The target was a DUF192 domain-containing protein from Paenibacillus, or possibly a single domain of it: MKLIIQESGKLLGDNIECAYTFYRRLKGLMGKTSLPDGYGLHIQPCKAVHTFGMKMDIDVLHLDGKRVVVGIEHRLPPRSAGTAFKGTSSVVELPAGTLAAADVKPGQLVILEHESPRTTAHRRSTPTFP

The starting design was a 74-residue minibinder: QELYPEYYDGETLEKAVEEFKKKGHTLLEEDKENEVYIFESPEKDRLYLVAPAKFKDKDGNEKEGVVIIYQNKN

A model of the two together, with the target as the first chain:
């Protein structure tokens, strides 16, 4: 998936993975030592993050239920519990510096965009029987 | 879902991990390099992250011990 700021058109990442299950939400980015450019992890539902088990700083984008930015954490260091913001429904964990480079501000709307919606929803993966 | 960190002064990672096992928690993840463990409660309604931590006490003194972060299933 791609993560885009609607107002500026700026791309925050083009390889956004999802952490929506009970285990994945707690694990987050544990065990990673670096994040590639364009990578991000959308964690939903989520109120706050941690960086235990990580060896690099991250940026954290806090979104409400309508995907409006309600909080920003720049360069959250390893071995930390992050900050809670009023209205947070999900977060996106991003490489450190991503949010500053895009000048992300509270109140902006983000878009999570599928790369190929036409390839799976409309294709027959099994033969049609007469 | 909220994460609830609790800090334990003077506790060692090894002792905390052994206590979780003794109380019937299931070890789901062991990352020895990063010193992080994830346990599931016996009731399967909570996950716990256990890791070494540095934190400040009420008087501002730096302490070392263990953080336990839990997440309720619902």
């Amino acid at each position: 998936m791609k993560l885009i700021i609607q107002e500026s058109g700026k791309l925050l990442g083009d390889n956004i993975e999802c952490a929506y299950t009970f285990y994945r939400r707690l694990k987050g980015l544990m065990g990673k030592t670096s994040l590639p450019d364009g990578y991000g992890l959308h964690i939903q539902p989520c109120k706050a993050v941690h960086t235990f088990g990580m060896k690099m700083d991250i940026d954290v984008l806090h979104l409400d239920g309508k995907r409006v930015v309600v909080g920003i954490e720049h360069r959250l260091p390893p071995r930390s519990a992050g900050t809670a913001f009023k209205g947070t429904s999900s977060v996106v964990e991003l490489p450190a510096g991503t949010l500053a480079a895009a000048d992300v501000k509270p109140g902006q709307l983000v878009i999570l965009e599928h790369e190929s919606p036409r390839t799976t929803a409309h294709r027959r993966s099994t033969p049609t029987f007469p | 879902q909220e994460l609830y960190p609790e800090y334990y002064d003077g506790e060692t990672l090894e002792k905390a991990v052994e206590e979780f096992k003794k109380k019937g928690h299931t070890l789901l993840e062991e990352d020895k390099e990063n010193e992080v463990y994830i346990f599931e409660s016996p009731e399967k309604d909570r996950l716990y992250l256990v890791a070494p931590a540095k934190f400040k006490d009420k008087d501002g003194n730096e302490k070392e011990g263990v953080v336990i972060i839990y997440q309720n299933k619902n």

The site combined a helical patch (target Phe22, Tyr23, Leu26 and Lys27) with loops carrying target Met30, His50 and Phe52. The binder covered this largely hydrophobic surface with side chains from its strands, while its Glu29 and Glu33 formed salt bridges with target Lys27 and Lys55, respectively. All structures and binding outcomes here are computed predictions, with no affinity measurements behind them. Below, residues belong to the binder unless marked as the target's, and the parent is the best design at the time.

## Candidate 1

Leu28→Ile + Leu47→Ile altered two strand residues: Leu28 lay against target Tyr23, and Leu47 against target Phe22, Tyr23 and Leu26. The predicted interface was worse than the parent's. The variant could not be placed reliably, so its contacts were unknown. Branching nearer the backbone may have spoiled the fit at either position.

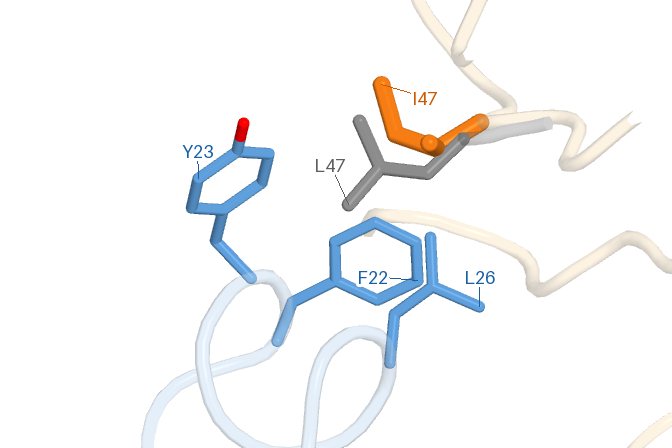
Leu47→Ile is shown beside target Phe22, Tyr23 and Leu26, with the old side chain gray, the new one orange and target residues blue. Each close-up shows one of several predicted models, with close polar atoms joined by dashes; only those that persist from model to model count as bonds in the text.

## Candidate 2

Lys73→Met replaced a loop residue resting on target Phe22. The modelled complex stayed about as strong as before, and the parent was retained. Methionine met the same ring, probably doing what the hydrocarbon portion of lysine had done.

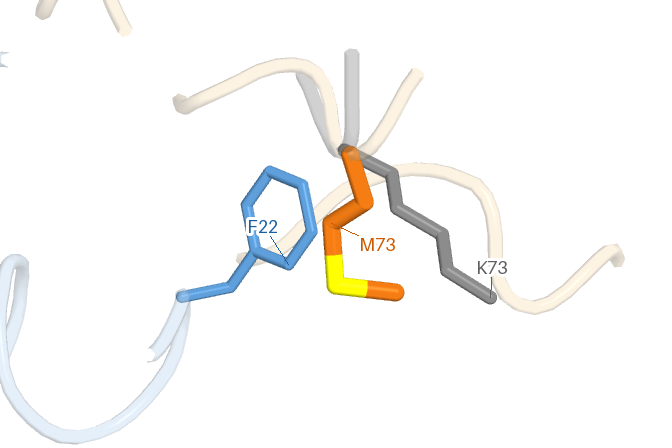
Lys73→Met is shown beside target Phe22.

## Candidate 3

Leu49→Val + Lys73→Phe changed a strand 4 residue touching target Leu26, His50 and Phe52, along with the loop contact to target Phe22. The computed binding verdict was unfavorable. No dependable binding arrangement emerged. Valine may have been too short or phenylalanine too bulky, but their effects were not separated.

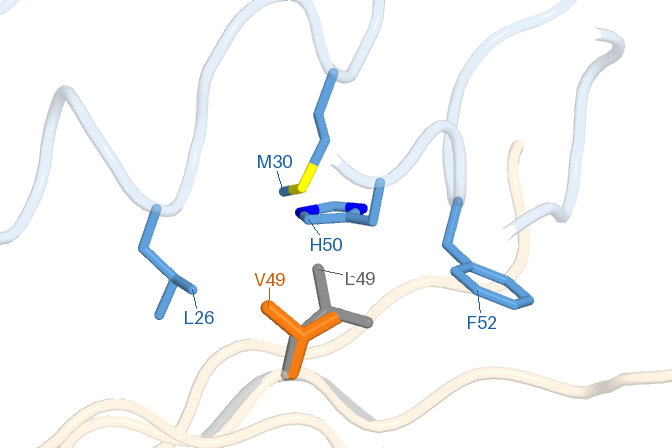
Leu49→Val is shown with target Leu26, Met30, His50 and Phe52.

## Candidate 4

Gln1→Asn shortened the N-terminal residue, which touched target Pro45 and shared a backbone hydrogen bond with target Lys47. It seemed to leave predicted affinity intact and was not adopted. Asn1 only grazed target Arg25, Pro45, Cys46 and Lys47, suggesting that the original contacts had contributed little.

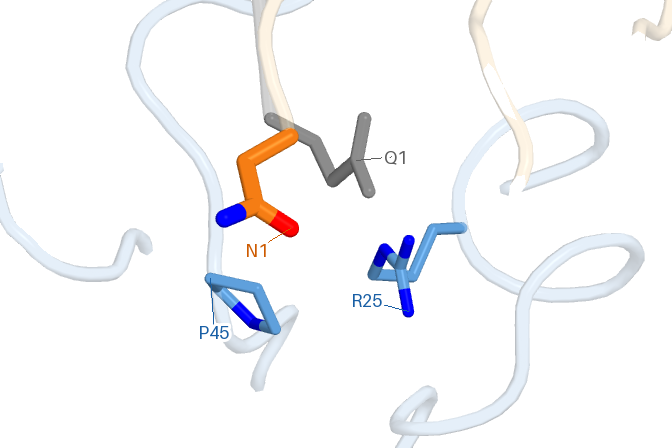
Gln1→Asn is shown with target Arg25 and Pro45.

## Candidate 5

Leu3→Ser put a small polar group at a loop position contacting target Ala48 and Val49. The change was predicted to be inconsequential, so the parent stood. Ser3 made no lasting contact, while Gln71 gained one with target Arg25. Either the leucine was dispensable here or the new contact compensated.

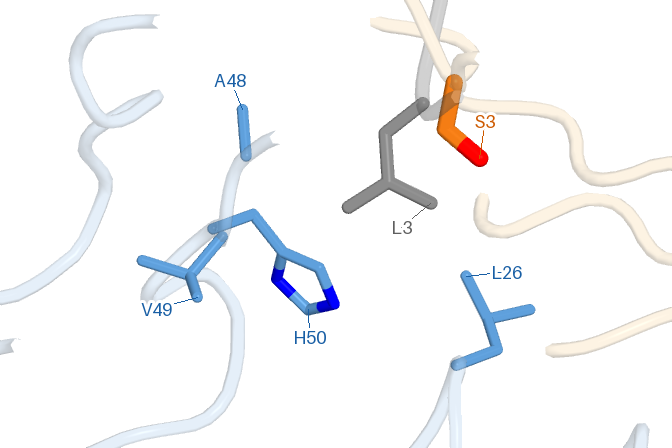
Leu3→Ser is shown with target Leu26, Ala48, Val49 and His50.

## Candidate 6

Asn72→Lys added a charge on strand 6, where asparagine brushed target Phe22. The modelled interface was about equal to that of the parent, which was kept. Lys72 stayed just as marginal to that ring, probably too peripheral to matter.

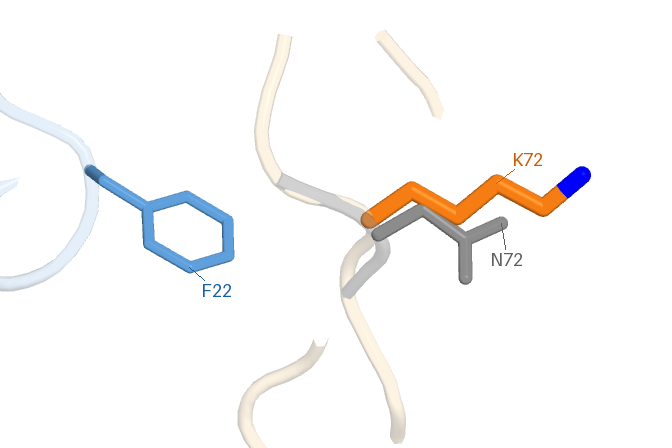
Asn72→Lys is shown near target Phe22.

## Candidate 7

Pro5→Phe + Lys73→Met changed a strand 1 proline that scarcely reached target Ala81 and the lysine on target Phe22. With these mutations the predicted complex strengthened, and both were carried forward. Phe5 settled against target His50 and Ala81, and Met73 stayed on target Phe22. Leu3, Leu47 and Leu49 lost contact with target Val49, Leu26 and His50, respectively. Because Lys73→Met alone had been neutral, the gain likely came from Phe5, whose ring covered surface beyond proline's reach.

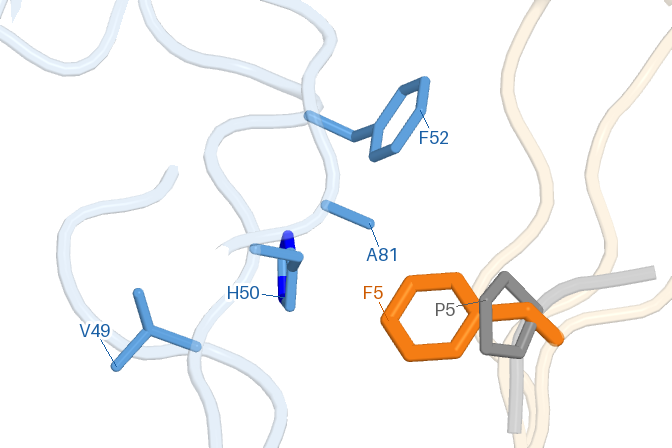
Pro5→Phe is shown with target Val49, His50, Phe52 and Ala81.

## Candidate 8

Gln71→Ile replaced a polar strand 6 residue lying against target Phe22. The binding prediction was favorable, and this became the parent. Ile71 touched target Phe22 and Leu26, and a nonpolar side chain plausibly suited them better than an amide. Elsewhere, Gln1 gained a backbone hydrogen bond to target Arg25, Leu3 reached target Leu26, and Glu29 added packing against target Lys27.

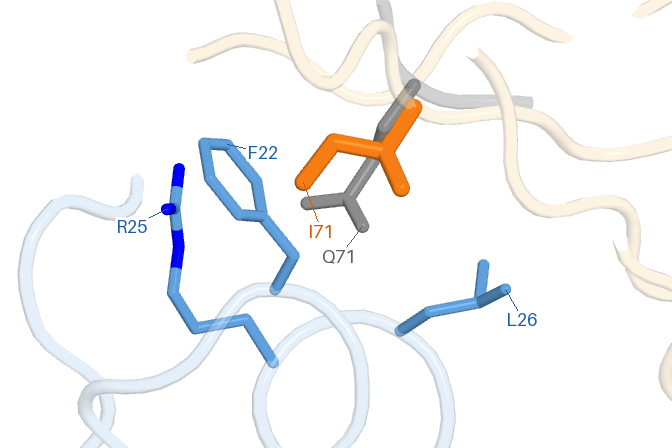
Gln71→Ile is shown with target Phe22, Arg25 and Leu26.

## Candidate 9

Leu47→Lys + Ile71→Met altered two residues on target Phe22, with Leu47 also touching target Tyr23 and Ile71 target Leu26. The pair appeared to diminish predicted affinity sharply. The binder's placement became uncertain. Burying a charge against aromatic rings is a plausible cause, although the more flexible methionine may have contributed.

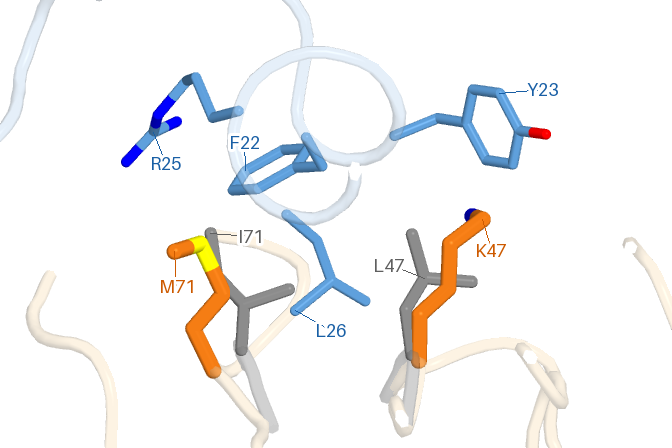
Leu47→Lys + Ile71→Met is overlaid on the parent's pose, with target Phe22, Tyr23, Arg25 and Leu26.

## Candidate 10

Gln1→Asn + Pro42→Ser changed the terminal residue, which had a backbone hydrogen bond to target Arg25, and a loop proline without persistent target contact. The combination was computed to be beneficial and was adopted. Asn1 kept the hydrogen bond and added contact with target Phe22, Ser42 remained unengaged, and Ile71 lost target Leu26. Gln1→Asn had been neutral in the starting design, so the gain could reflect its new surroundings, an indirect effect of Ser42, or both.

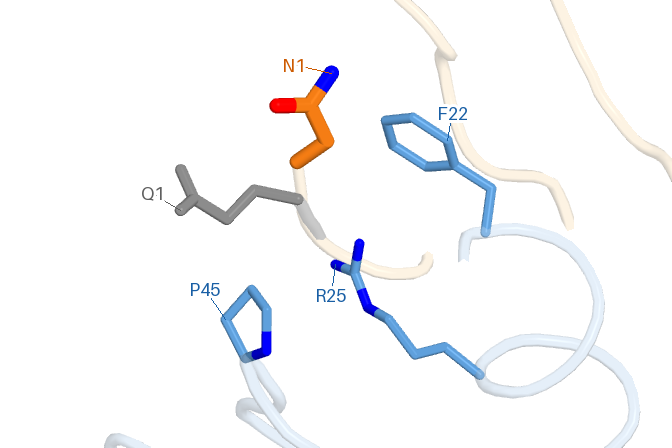
Gln1→Asn is shown with target Phe22, Arg25 and Pro45.

## Candidate 11

Glu2→Asp + Tyr48→Gln changed a loop residue against target Lys47 and a strand 4 residue skimming target Leu26. The computed interface was poorer than the parent's. Both replacements kept those contacts, leaving the decline unexplained at the interface. Losing the tyrosine might have unsettled the binder's own packing.

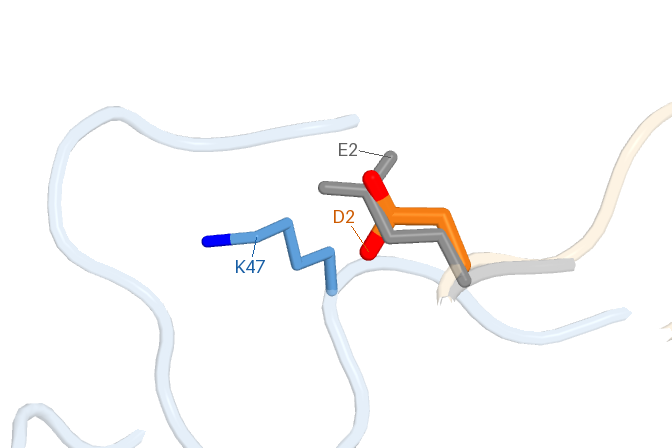
Glu2→Asp is shown beside target Lys47.

## Candidate 12

Ala53→Ile enlarged a strand 4 side chain touching target Phe52. Owing to this mutation, the modelled complex weakened. Ile53 met the same ring and gained no other partner, suggesting that the space suited a small residue.

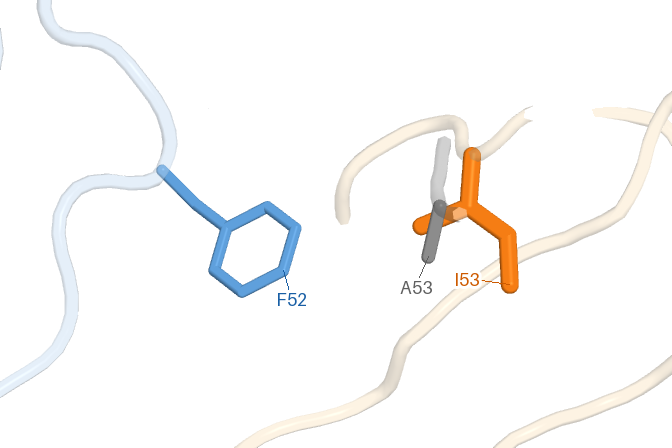
Ala53→Ile is shown beside target Phe52.

## Candidate 13

Glu29→Arg + Glu33→Pro replaced the salt-bridge partners of target Lys27 and Lys55. Glu29, on strand 2, also hydrogen-bonded to target Tyr23 and touched target Met30, while Glu33 lay in a loop. The predicted binding verdict was strongly unfavorable. Arg29 lay against target Lys27 and Met30, bringing like charges together, and Pro33 hardly reached target Lys55. Repulsion and the loss of the salt bridges and hydrogen bond probably explained the drop, though each mutation's share was unknown.

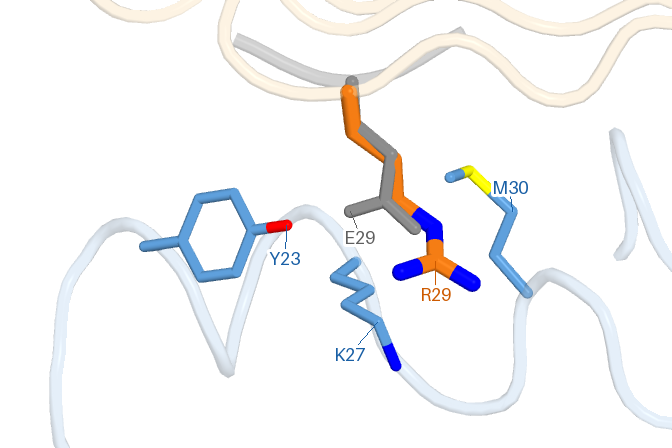
Glu29→Arg is shown with target Tyr23, Lys27 and Met30.

## Candidate 14

Glu35→Ile + Val67→Glu changed a strand 3 residue salt-bridged to target Arg79 and a strand 6 residue on target Phe52. Together they seemed to reduce expected affinity greatly. Ile35 had no stable target contact, and Glu67 sat against the aromatic ring. Leu28, Glu29 and Ile69 also lost contact with target Tyr23, Met30 and Leu26, respectively. Both the broken charge pair and a carboxylate on a nonpolar surface could have been costly.

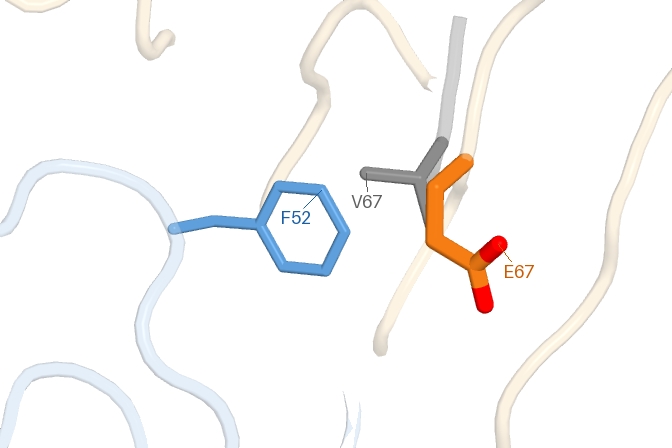
Val67→Glu is shown beside target Phe52.

## Candidate 15

Tyr7→Phe removed the hydroxyl from a strand 1 residue in faint contact with target Ala81. The variant was predicted to be highly detrimental. Phe7 merely brushed target Phe52, so the contacts did not account for an effect this large. The hydroxyl may have served a role within the binder.

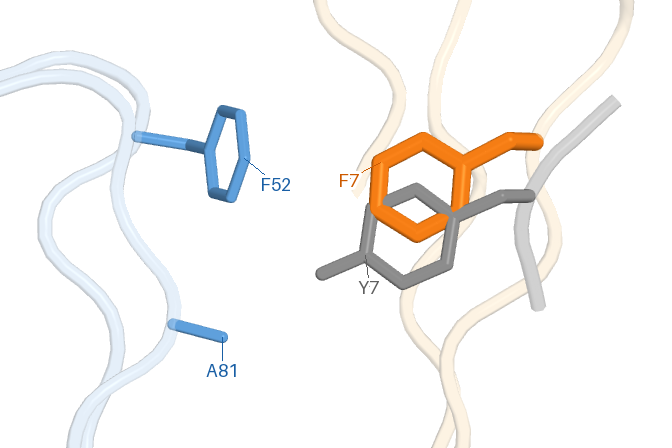
Tyr7→Phe is shown with target Phe52 and Ala81.

## Candidate 16

Tyr4→Lys replaced a strand 1 residue with no sustained target contact. The predicted interface was better than the parent's, and the mutation was kept. Lys4 did not engage the target either, so the benefit was presumably indirect.

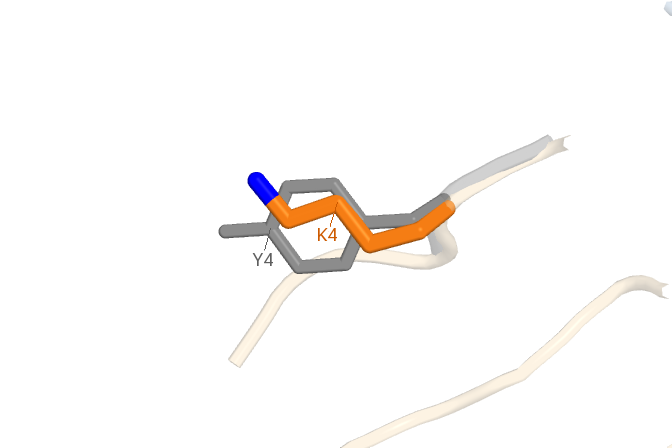
Tyr4→Lys is shown with no target residue near enough to draw.

## Final design

Candidate 16 was the best design overall: NELKFEYYDGETLEKAVEEFKKKGHTLLEEDKENEVYIFESSEKDRLYLVAPAKFKDKDGNEKEGVVIIYINMN

It carried Gln1→Asn + Tyr4→Lys + Pro5→Phe + Pro42→Ser + Gln71→Ile + Lys73→Met. Its interface was modelled with confidence, and its predicted binding was far better than that of the starting design.

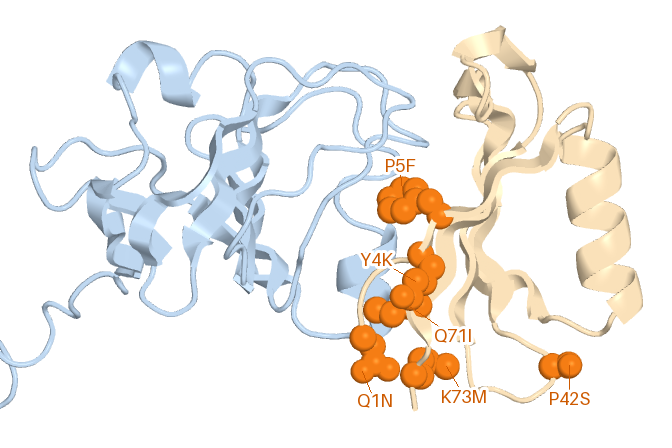
The final complex is shown with the target pale blue, the binder pale orange and side chains that differ from the start as orange spheres.

## What the target wants from a binder

The predictions favored broad nonpolar coverage of the site. Leu3, Leu28, Ile38, Leu47, Leu49, Ile71 and Met73 covered the helical patch around target Phe22, Tyr23 and Leu26, while Val36 lay on target Met30. Ala51, Ala53, Val67 and Ile69 surrounded target Phe52. The most readily explained gains came from an aromatic ring at position 5, against target His50 and Ala81, and isoleucine at position 71. The predictions also favored designs that kept acidic residues at positions 29, 33 and 35, opposite target Lys27, Lys55 and Arg79.

They disfavored extra bulk at position 53 and loss of the Tyr7 hydroxyl. On the weaker evidence of paired mutations, they also argued against charges at positions 47 and 67, β-branched replacements for Leu28, Leu47 and Leu49, and Glu2→Asp + Tyr48→Gln. The computed preferences for Lys4 and Tyr7 showed that residues with little or no target contact could matter as well.